# Refining a minibinder against a Crinkler domain protein

The target was a Crinkler effector protein N-terminal domain-containing protein from Mucoromycota, possibly represented here by a single domain. Its binding site consisted mainly of strands and loops.

Target sequence: MADLLLLFCLADGESLSKRFSVKIAPTATVDELKKVIKDGNTSTFAGIDAKDLTLWRVSIPTINANGQDEVLFDNITTKEELLPDDELSDVFDRKPPKKTVHIMVQIPVESRQDIAAS

Starting minibinder, 92 residues: SHSNATAREKEIMRIAEELMDMVPQMRKEGFPISDPDKQMDAHWMIFDLSQGEFDVDVKLLEKIAEEMEKNAKTENQRKFAKKLKRLAKLAQ

Here is the predicted structure of the unmutated complex.
Amino acid sequence: MADLLLLFCLADGESLSKRFSVKIAPTATVDELKKVIKDGNTSTFAGIDAKDLTLWRVSIPTINANGQDEVLFDNITTKEELLPDDELSDVFDRKPPKKTVHIMVQIPVESRQDIAAS
Amino acid sequence: SHSNATAREKEIMRIAEELMDMVPQMRKEGFPISDPDKQMDAHWMIFDLSQGEFDVDVKLLEKIAEEMEKNAKTENQRKFAKKLKRLAKLAQ
């Protein structure tokens, strides 16, 4: 029986209703987490290599009764950029809390400009 | 932890693991329940059961499974909902 992590992620600029889960070994690196995130969400991150995602450790409660759907990255007070070689067991040294978004996912600024061309 | 699981507990864990394996396909097709809080609650309970953590809200899980079955429109959605109902009944 393997100890695994279940992490809830949110792409920057999306509503909390668009959060998604990732199941991953705690011995995996942040680089491996980026690949899992990209592979499970290819349409969201179309045209963006997994390695170019920036991941942030966050703790955003999912608040469904208040109707707050949008999370502004600049308003998140507790956030820490995760480095590619970091091991997830060092980042999450205990079970991640339920009803919480744990990872914020950012795309490169230059890739965001491609969305405006539609 | 869960090293001494009974045969019933092992079957619960096996079904929960099968459900977790179906999650990527369910994300692509959409889960047959639109409430993201109910989706998250079910995900956590299935994950916990798959890891041998049996203290979950089985009544809530059964209600969520019934709602998913009512709303299912694809074969995979129906398979997921039925398997989730079986998990909830077994975990009682």
């Amino acid at each position: 029986m393997a100890d695994l992590l279940l992490l809830f992620c949110l792409a920057d600029g999306e509503s909390l209703s668009k959060r998604f889960s990732v199941k991953i070994a705690p011995t995996a690196t942040v680089d491996e987490l980026k690949k899992v995130i990209k592979d499970g969400n290819t349409s969201t991150f179309a045209g963006i290599d997994a390695k170019d995602l920036t991941l942030w450790r966050v703790s955003i409660p999912t608040i469904n009764a208040n109707g707050q759907d949008e999370v502004l990255f600049d308003n998140i007070t507790t956030k820490e950029e995760l480095l590619p070689d970091d091991e997830l067991s060092d980042v999450f040294d205990r079970k991640p809390p339920k009803k919480t978004v744990h990872i914020m996912v950012q795309i490169p600024v230059e890739s965001r400009q491609d969305i405006a061309a539609s | 932890s869960h090293s001494n699981a009974t045969a019933r507990e092992k079957e619960i864990m096996r079904i929960a693991e099968e459900l977790m394996d179906m999650v990527p396909q369910m994300r692509k097709e959409g889960f047959p329940i639109s409430d993201p809080d109910k989706q998250m609650d079910a995900h956590w309970m299935i994950f916990d059961l798959s890891q041998g953590e049996f203290d979950v809200d089985v009544k809530l899980l059964e209600k969520i499974a019934e709602e998913m079955e009512k709303n299912a429109k694809t074969e995979n959605q129906r398979k997921f909902a039925k398997k989730l109902k079986r998990l909830a009944k077994l975990a009682q």

The site combined hydrophobic target residues, including L4, L6, F8 and F20, with the positively charged R19, K23, K98 and K99. The binder faced it with its first two helices. All structures and outcomes were computed, so experiments might show different effects on binding. Each variant was made from the best design so far, called the baseline, and compared with it.

## Variant 1: R27Q and E53K

R27Q replaced a first-helix arginine that lay against target F20 and hydrogen-bonded to target S21. E53K reversed the charge of a loop residue with no steady target contact. The variant ranked higher and became the baseline.

Q27 preserved the arginine's contacts, while K53 only grazed target K95. Binder D37 switched its salt bridge from target R19 to K99. Glutamine evidently could supply the hydrogen bonds without a charge, but neither change could be credited alone.

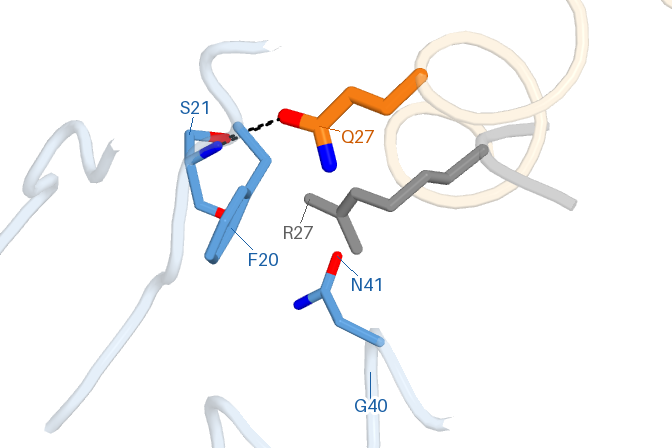
R27Q near target F20 and S21, with the old side chain gray, the new one orange and target residues blue. In every panel, a dashed line is a polar contact in that particular model; the text counts only contacts that most of the models share.

## Variant 2: D37N

In the second helix, D37 rested against target K99 and formed a salt bridge with it. D37N substituted a neutral amide, and the design ranked far lower.

N37 merely brushed target T62, I63 and K99. Because asparagine is nearly the same size as aspartate, the lost negative charge was the likely cause.

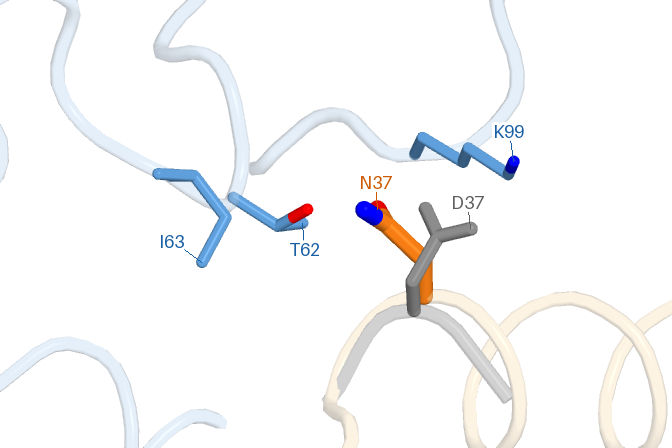
D37N beside target T62, I63 and K99.

## Variant 3: W44E

W44E exchanged a second-helix tryptophan, which touched target L6, F8, P96 and K98, for glutamate. The ranking was about the same, and the baseline stood.

E44 lay against target K98 and hydrogen-bonded to the backbone of target K99. Binder D21 gained a salt bridge to target K23, and binder D37 returned to target R19. Polar interactions may have offset the lost aromatic packing.

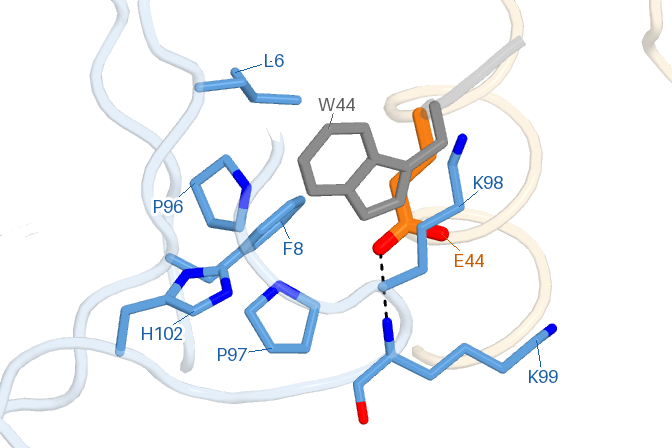
W44E among target L6, F8, P96, K98 and K99.

## Variant 4: W44Q and Q51D

W44Q replaced the ring contacting target L6, F8, P96 and K98, while Q51D replaced a second-helix glutamine hydrogen-bonded to the backbone of target L4. This pair ranked far lower.

The binder could not be placed reliably, so no new contacts could be read. Aspartate's shorter reach and negative charge may have suited position 51 poorly, but the two effects were not separable.

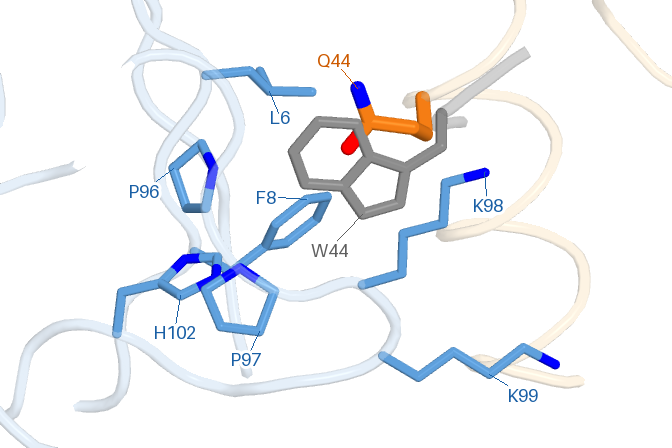
W44Q with target L6, F8, K98 and K99.

## Variant 5: F47Y

F47Y added a hydroxyl to a second-helix ring nestled among target L4, L5, L6 and K23. The result ranked far below the baseline.

Y47 hydrogen-bonded to the backbone of target L4 and still touched L4 and L6, but no longer L5 or K23. Binder D37 also lost its salt bridge to target K99. Accommodating the hydroxyl probably disturbed a close fit, costing more than the new bond returned.

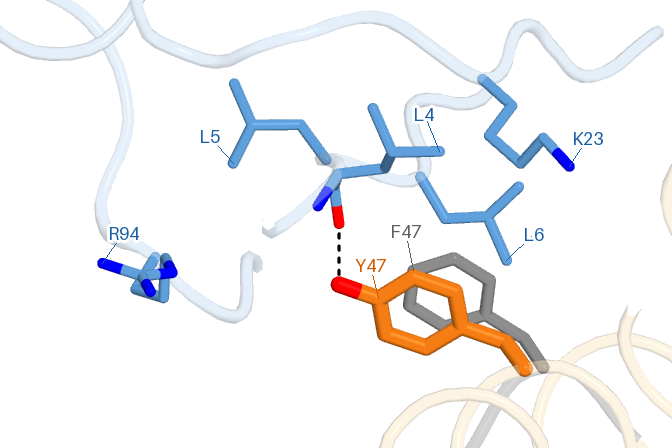
F47Y beside target L4, L5, L6 and K23.

## Variant 6: V23Q, Q27I, P36E and D37Q

V23Q and P36E altered residues that lightly touched target S21 and R19, respectively. Q27I replaced the partner of target F20 and S21, and D37Q the acid paired with target K99. Together they ranked far lower.

No dependable binding arrangement emerged. Isoleucine cannot make side-chain hydrogen bonds and glutamine cannot make a salt bridge, so either loss could have contributed.

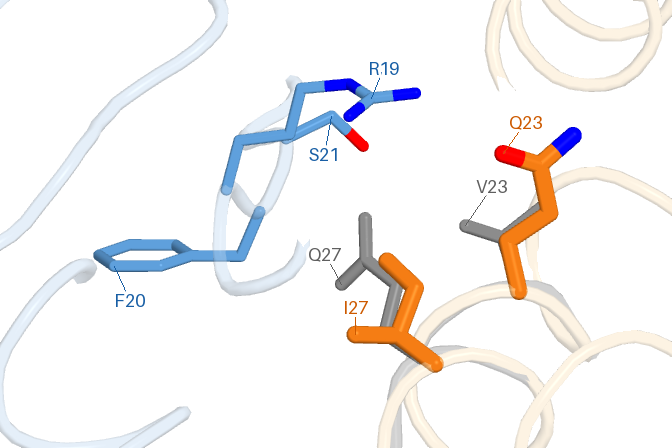
Q27I and V23Q near target R19, F20 and S21, with the variant laid onto the earlier design's pose.

## Variant 7: Q51E

Binder Q51 hydrogen-bonded to the backbone of target L4. With Q51E, which kept the shape but added a negative charge, the design ranked lower.

The backbone bond survived, but E51 sat close to target D3. Repulsion between the acids was the likely cost: even a site rich in lysines can have a locally negative edge.

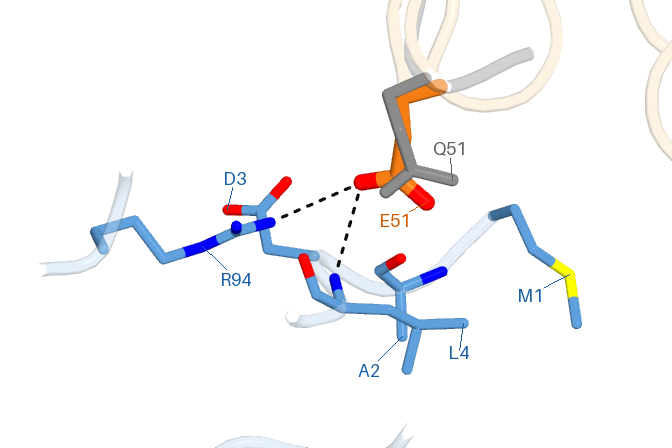
Q51E next to target D3 and L4.

## Variant 8: P36K and D48P

P36K replaced a proline early in the second helix that grazed target R19. Farther along, D48P replaced an aspartate salt-bridged to target K98. The combination ranked far lower.

Its position on the target was uncertain. Proline lacks the backbone hydrogen needed within a helix, so D48P may have distorted the helix as well as removing the bridge. K36 might also have repelled target R19.

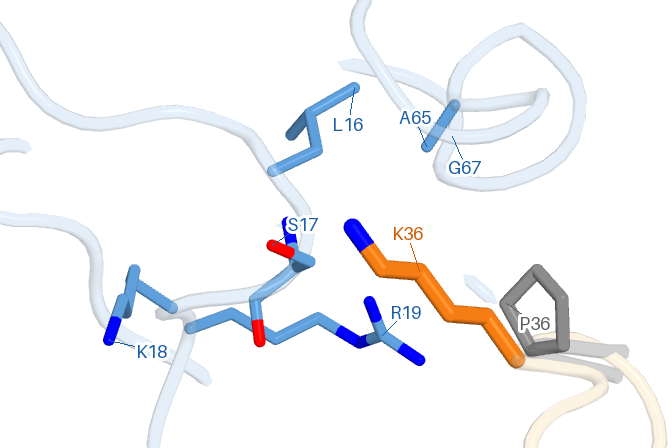
P36K near target S17 and R19, with the variant superimposed on the earlier design's pose.

## Variant 9: S1N, M13Q, W44Q and Q51E

S1N altered a terminal residue without a steady partner, and M13Q a first-helix residue touching target M1. W44Q replaced the ring against target L6, F8, P96 and K98, and Q51E the amide bonded to target L4. The variant ranked far lower.

There was no trustworthy complex to inspect. Q51E had been unfavorable alone, and losing hydrophobic side chains may have compounded that.

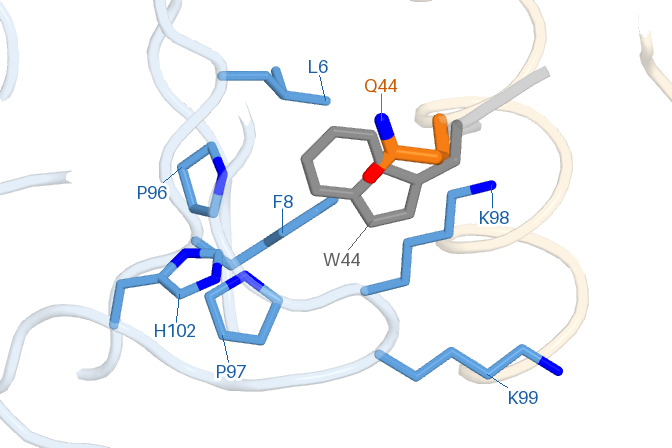
W44Q alongside target L6, F8, P96 and K98.

## Variant 10: P36N

P36N put asparagine in place of the proline that skimmed target R19. This design ranked higher and was carried forward as the baseline.

N36 itself still made only glancing contact with target R19. However, binder S34 gained a backbone hydrogen bond to that arginine, and binder D21 gained a salt bridge to target K23. The benefit therefore seemed indirect, perhaps because a less constrained backbone let the preceding loop settle against the target.

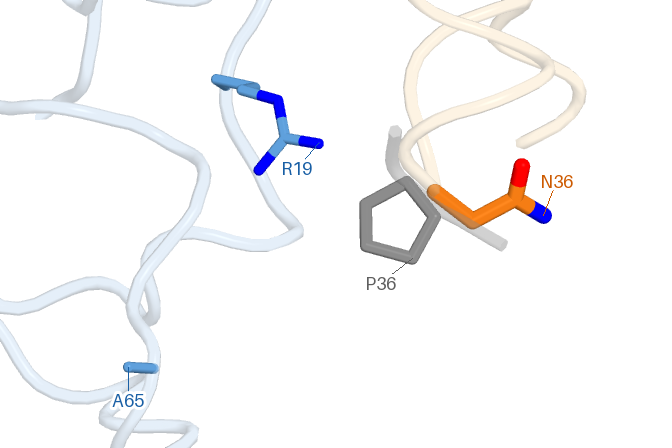
P36N with target R19 and A65.

## Variant 11: D37N and W44E

D37N neutralized the acid paired with target K99, while W44E introduced an acid where tryptophan touched target L6, F8 and K98. Against the new baseline, the pair ranked far lower.

N37 touched target K99 without a salt bridge. E44 contacted target F8 and K98 and bonded to the K99 backbone, while binder Q51 lost its bond to target L4. An acid at position 44 apparently could not substitute for one at 37.

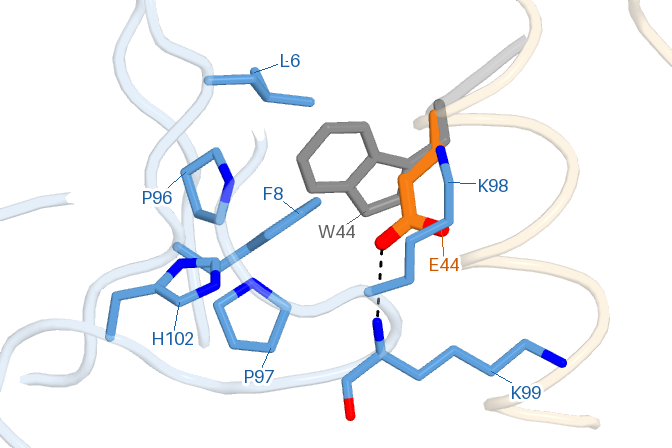
W44E facing target F8, K98 and K99.

## Variant 12: Q27Y, S34Y, H43L and W44Y

Q27Y replaced the partner of target F20 and S21, and S34Y a loop serine hydrogen-bonded to target R19. H43L replaced a second-helix histidine that touched target F8 and bonded to S21, while W44Y altered the ring against target L6, F8 and K98. The set ranked far lower.

The prediction settled on no reliable placement, leaving the cause unresolved. Bulky rings at positions 27 and 34 may have crowded the hydrogen-bonded part of the interface.

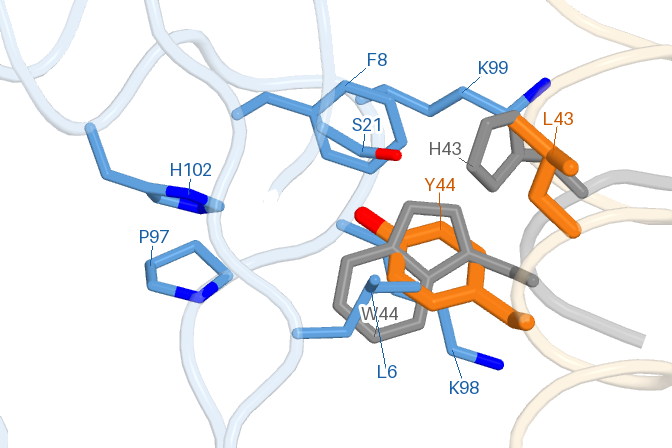
W44Y and H43L near target L6, F8, S21 and K98.

## Variant 13: D37N

D37N was made alone again, now in the baseline carrying N36, where the aspartate still formed a salt bridge with target K99. It ranked far lower.

The binder shifted, N37 only skimmed target T62, A65 and K99, and binder S34 lost its backbone bond to target R19. This reinforced the inference that the charge mattered, and suggested that D37N was enough to explain variant 11.

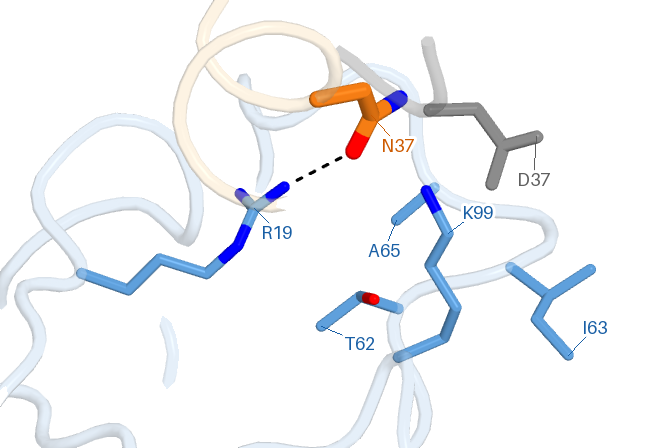
D37N among target R19, T62, A65 and K99.

## Variant 14: N36P, H43I, W44E and N71Y

N36P restored proline where asparagine grazed target R19. H43I replaced the histidine contacting target F8 and S21, and W44E the tryptophan against target L6, F8 and K98. N71Y altered a third-helix residue with no steady target contact. The variant ranked higher, and all four changes entered the baseline.

I43 lay against target L6 and F8, while E44 touched target F8 and K98 and bonded to the K99 backbone. P36 met target S17 and made a backbone hydrogen bond to target R19, as binder S34 lost its own. Binder D37 gained a salt bridge to target R19, binder M40 reached target T62 and T100, and Y71 remained without a partner.

Isoleucine may have taken over the hydrophobic coverage that tryptophan had provided, leaving glutamate to engage the lysine-bearing loop. No single change could be assigned the gain.

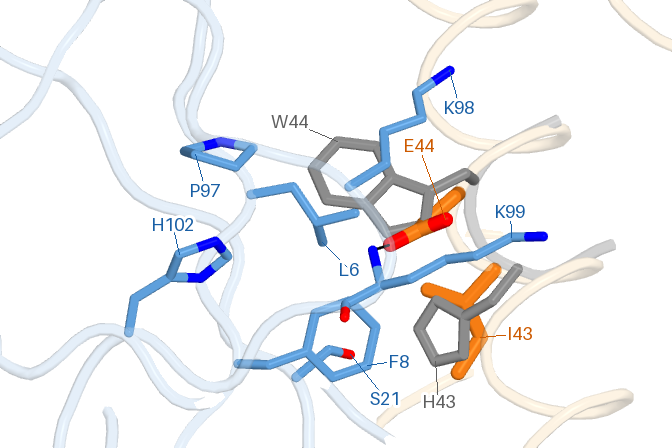
W44E and H43I beside target L6, F8, S21, K98 and K99.

## Variant 15: D41F and F47W

D41F replaced a second-helix aspartate salt-bridged to target K99, and F47W enlarged the ring among target L4, L5, L6 and K23. The design ranked lower.

F41 touched target I63 and K99, and W47 kept the phenylalanine's partners, but binder Q51 lost its bond to target L4. The missing salt bridge, the extra bulk or both could have been responsible.

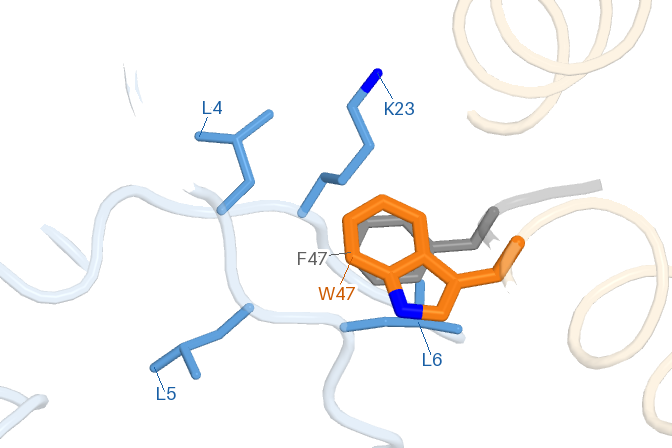
F47W with target L4, L5, L6 and K23.

## Variant 16: M20Y, D21L, P36D and F47N

In the first helix, M20Y and D21L replaced residues that engaged target K23 through packing and a salt bridge, respectively. P36D altered the partner of target S17 and R19, and F47N the ring against target L4, L5, L6 and K23. These changes left the design ranked far lower.

Y20 contacted target L6, S21 and K23, and D36 formed a salt bridge with target R19. However, L21 had no steady partner, and N47 kept only target L6 and a hydrogen bond to K23. The new contacts probably failed to repay the lost aromatic packing and first-helix salt bridge.

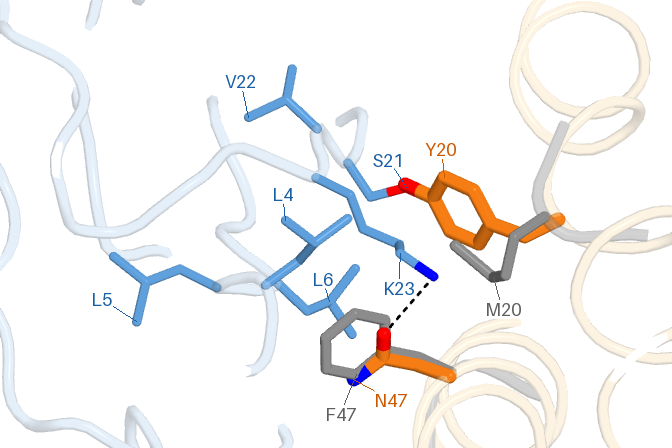
F47N and M20Y near target L4, L5, L6, S21 and K23.

## Variant 17: M20W, Q27T, D37H and D48Y

M20W enlarged a residue touching target K23, and Q27T shortened the partner of target F20 and S21. D37H and D48Y replaced acids paired with target R19 and K98, respectively. The variant ranked far lower.

The binder shifted, with W20 spreading over target L6, S21, V22 and K23, and H37 meeting target T62, I63 and K99. T27 and Y48 made only faint contacts. Losing established salt bridges and the hydrogen bonds to target S21 plausibly outweighed the added packing.

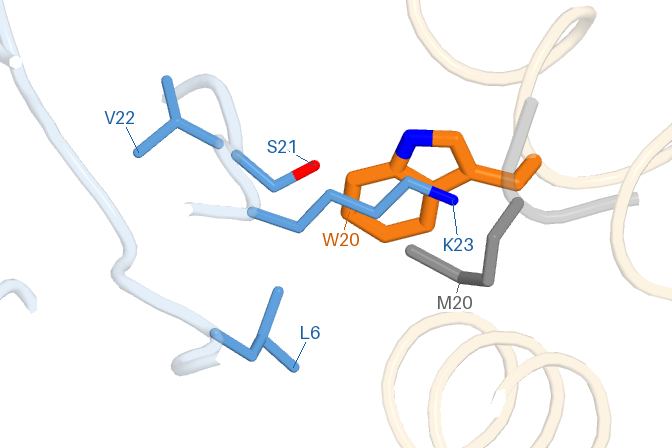
M20W against target L6, S21, V22 and K23.

## The resulting design and what the target favors

Variant 14 was the best design, ranking far higher than the start, with a confidently predicted interface. It carried R27Q, H43I, W44E, E53K and N71Y, while position 36 had returned to proline.

Final sequence: SHSNATAREKEIMRIAEELMDMVPQMQKEGFPISDPDKQMDAIEMIFDLSQGKFDVDVKLLEKIAEEMEKYAKTENQRKFAKKLKRLAKLAQ

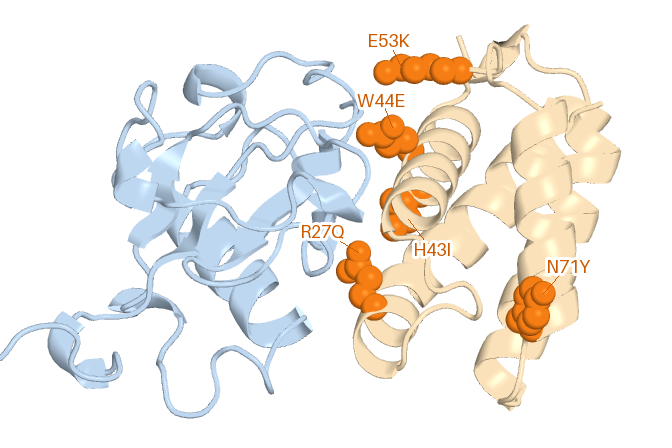
The final complex, with the target pale blue, the binder pale orange and side chains that differ from the start as orange spheres.

The predictions favored a hydrophobic face on the binder's second helix: methionine at 40 against target F8, isoleucine at 43 against target L6 and F8, and phenylalanine at 47 against target L4 to L6. Position 44 accepted tryptophan or glutamate, and the merits of proline or asparagine at 36 seemed to depend on the surrounding sequence.

Around that face, the favored designs placed acids at binder positions 21, 37, 41 and 48, opposite the target's lysines and arginine. The evidence was clearest for D37, the only one of these changed alone. Glutamines at 27 and 51 supplied hydrogen bonds to target S21 and L4.

The predictions disfavored neutralizing position 37, adding a hydroxyl at 47, and putting an acid at 51 beside target D3. Combined changes also argued, less directly, against proline at 48 and against trading salt bridges for bulky hydrophobic side chains.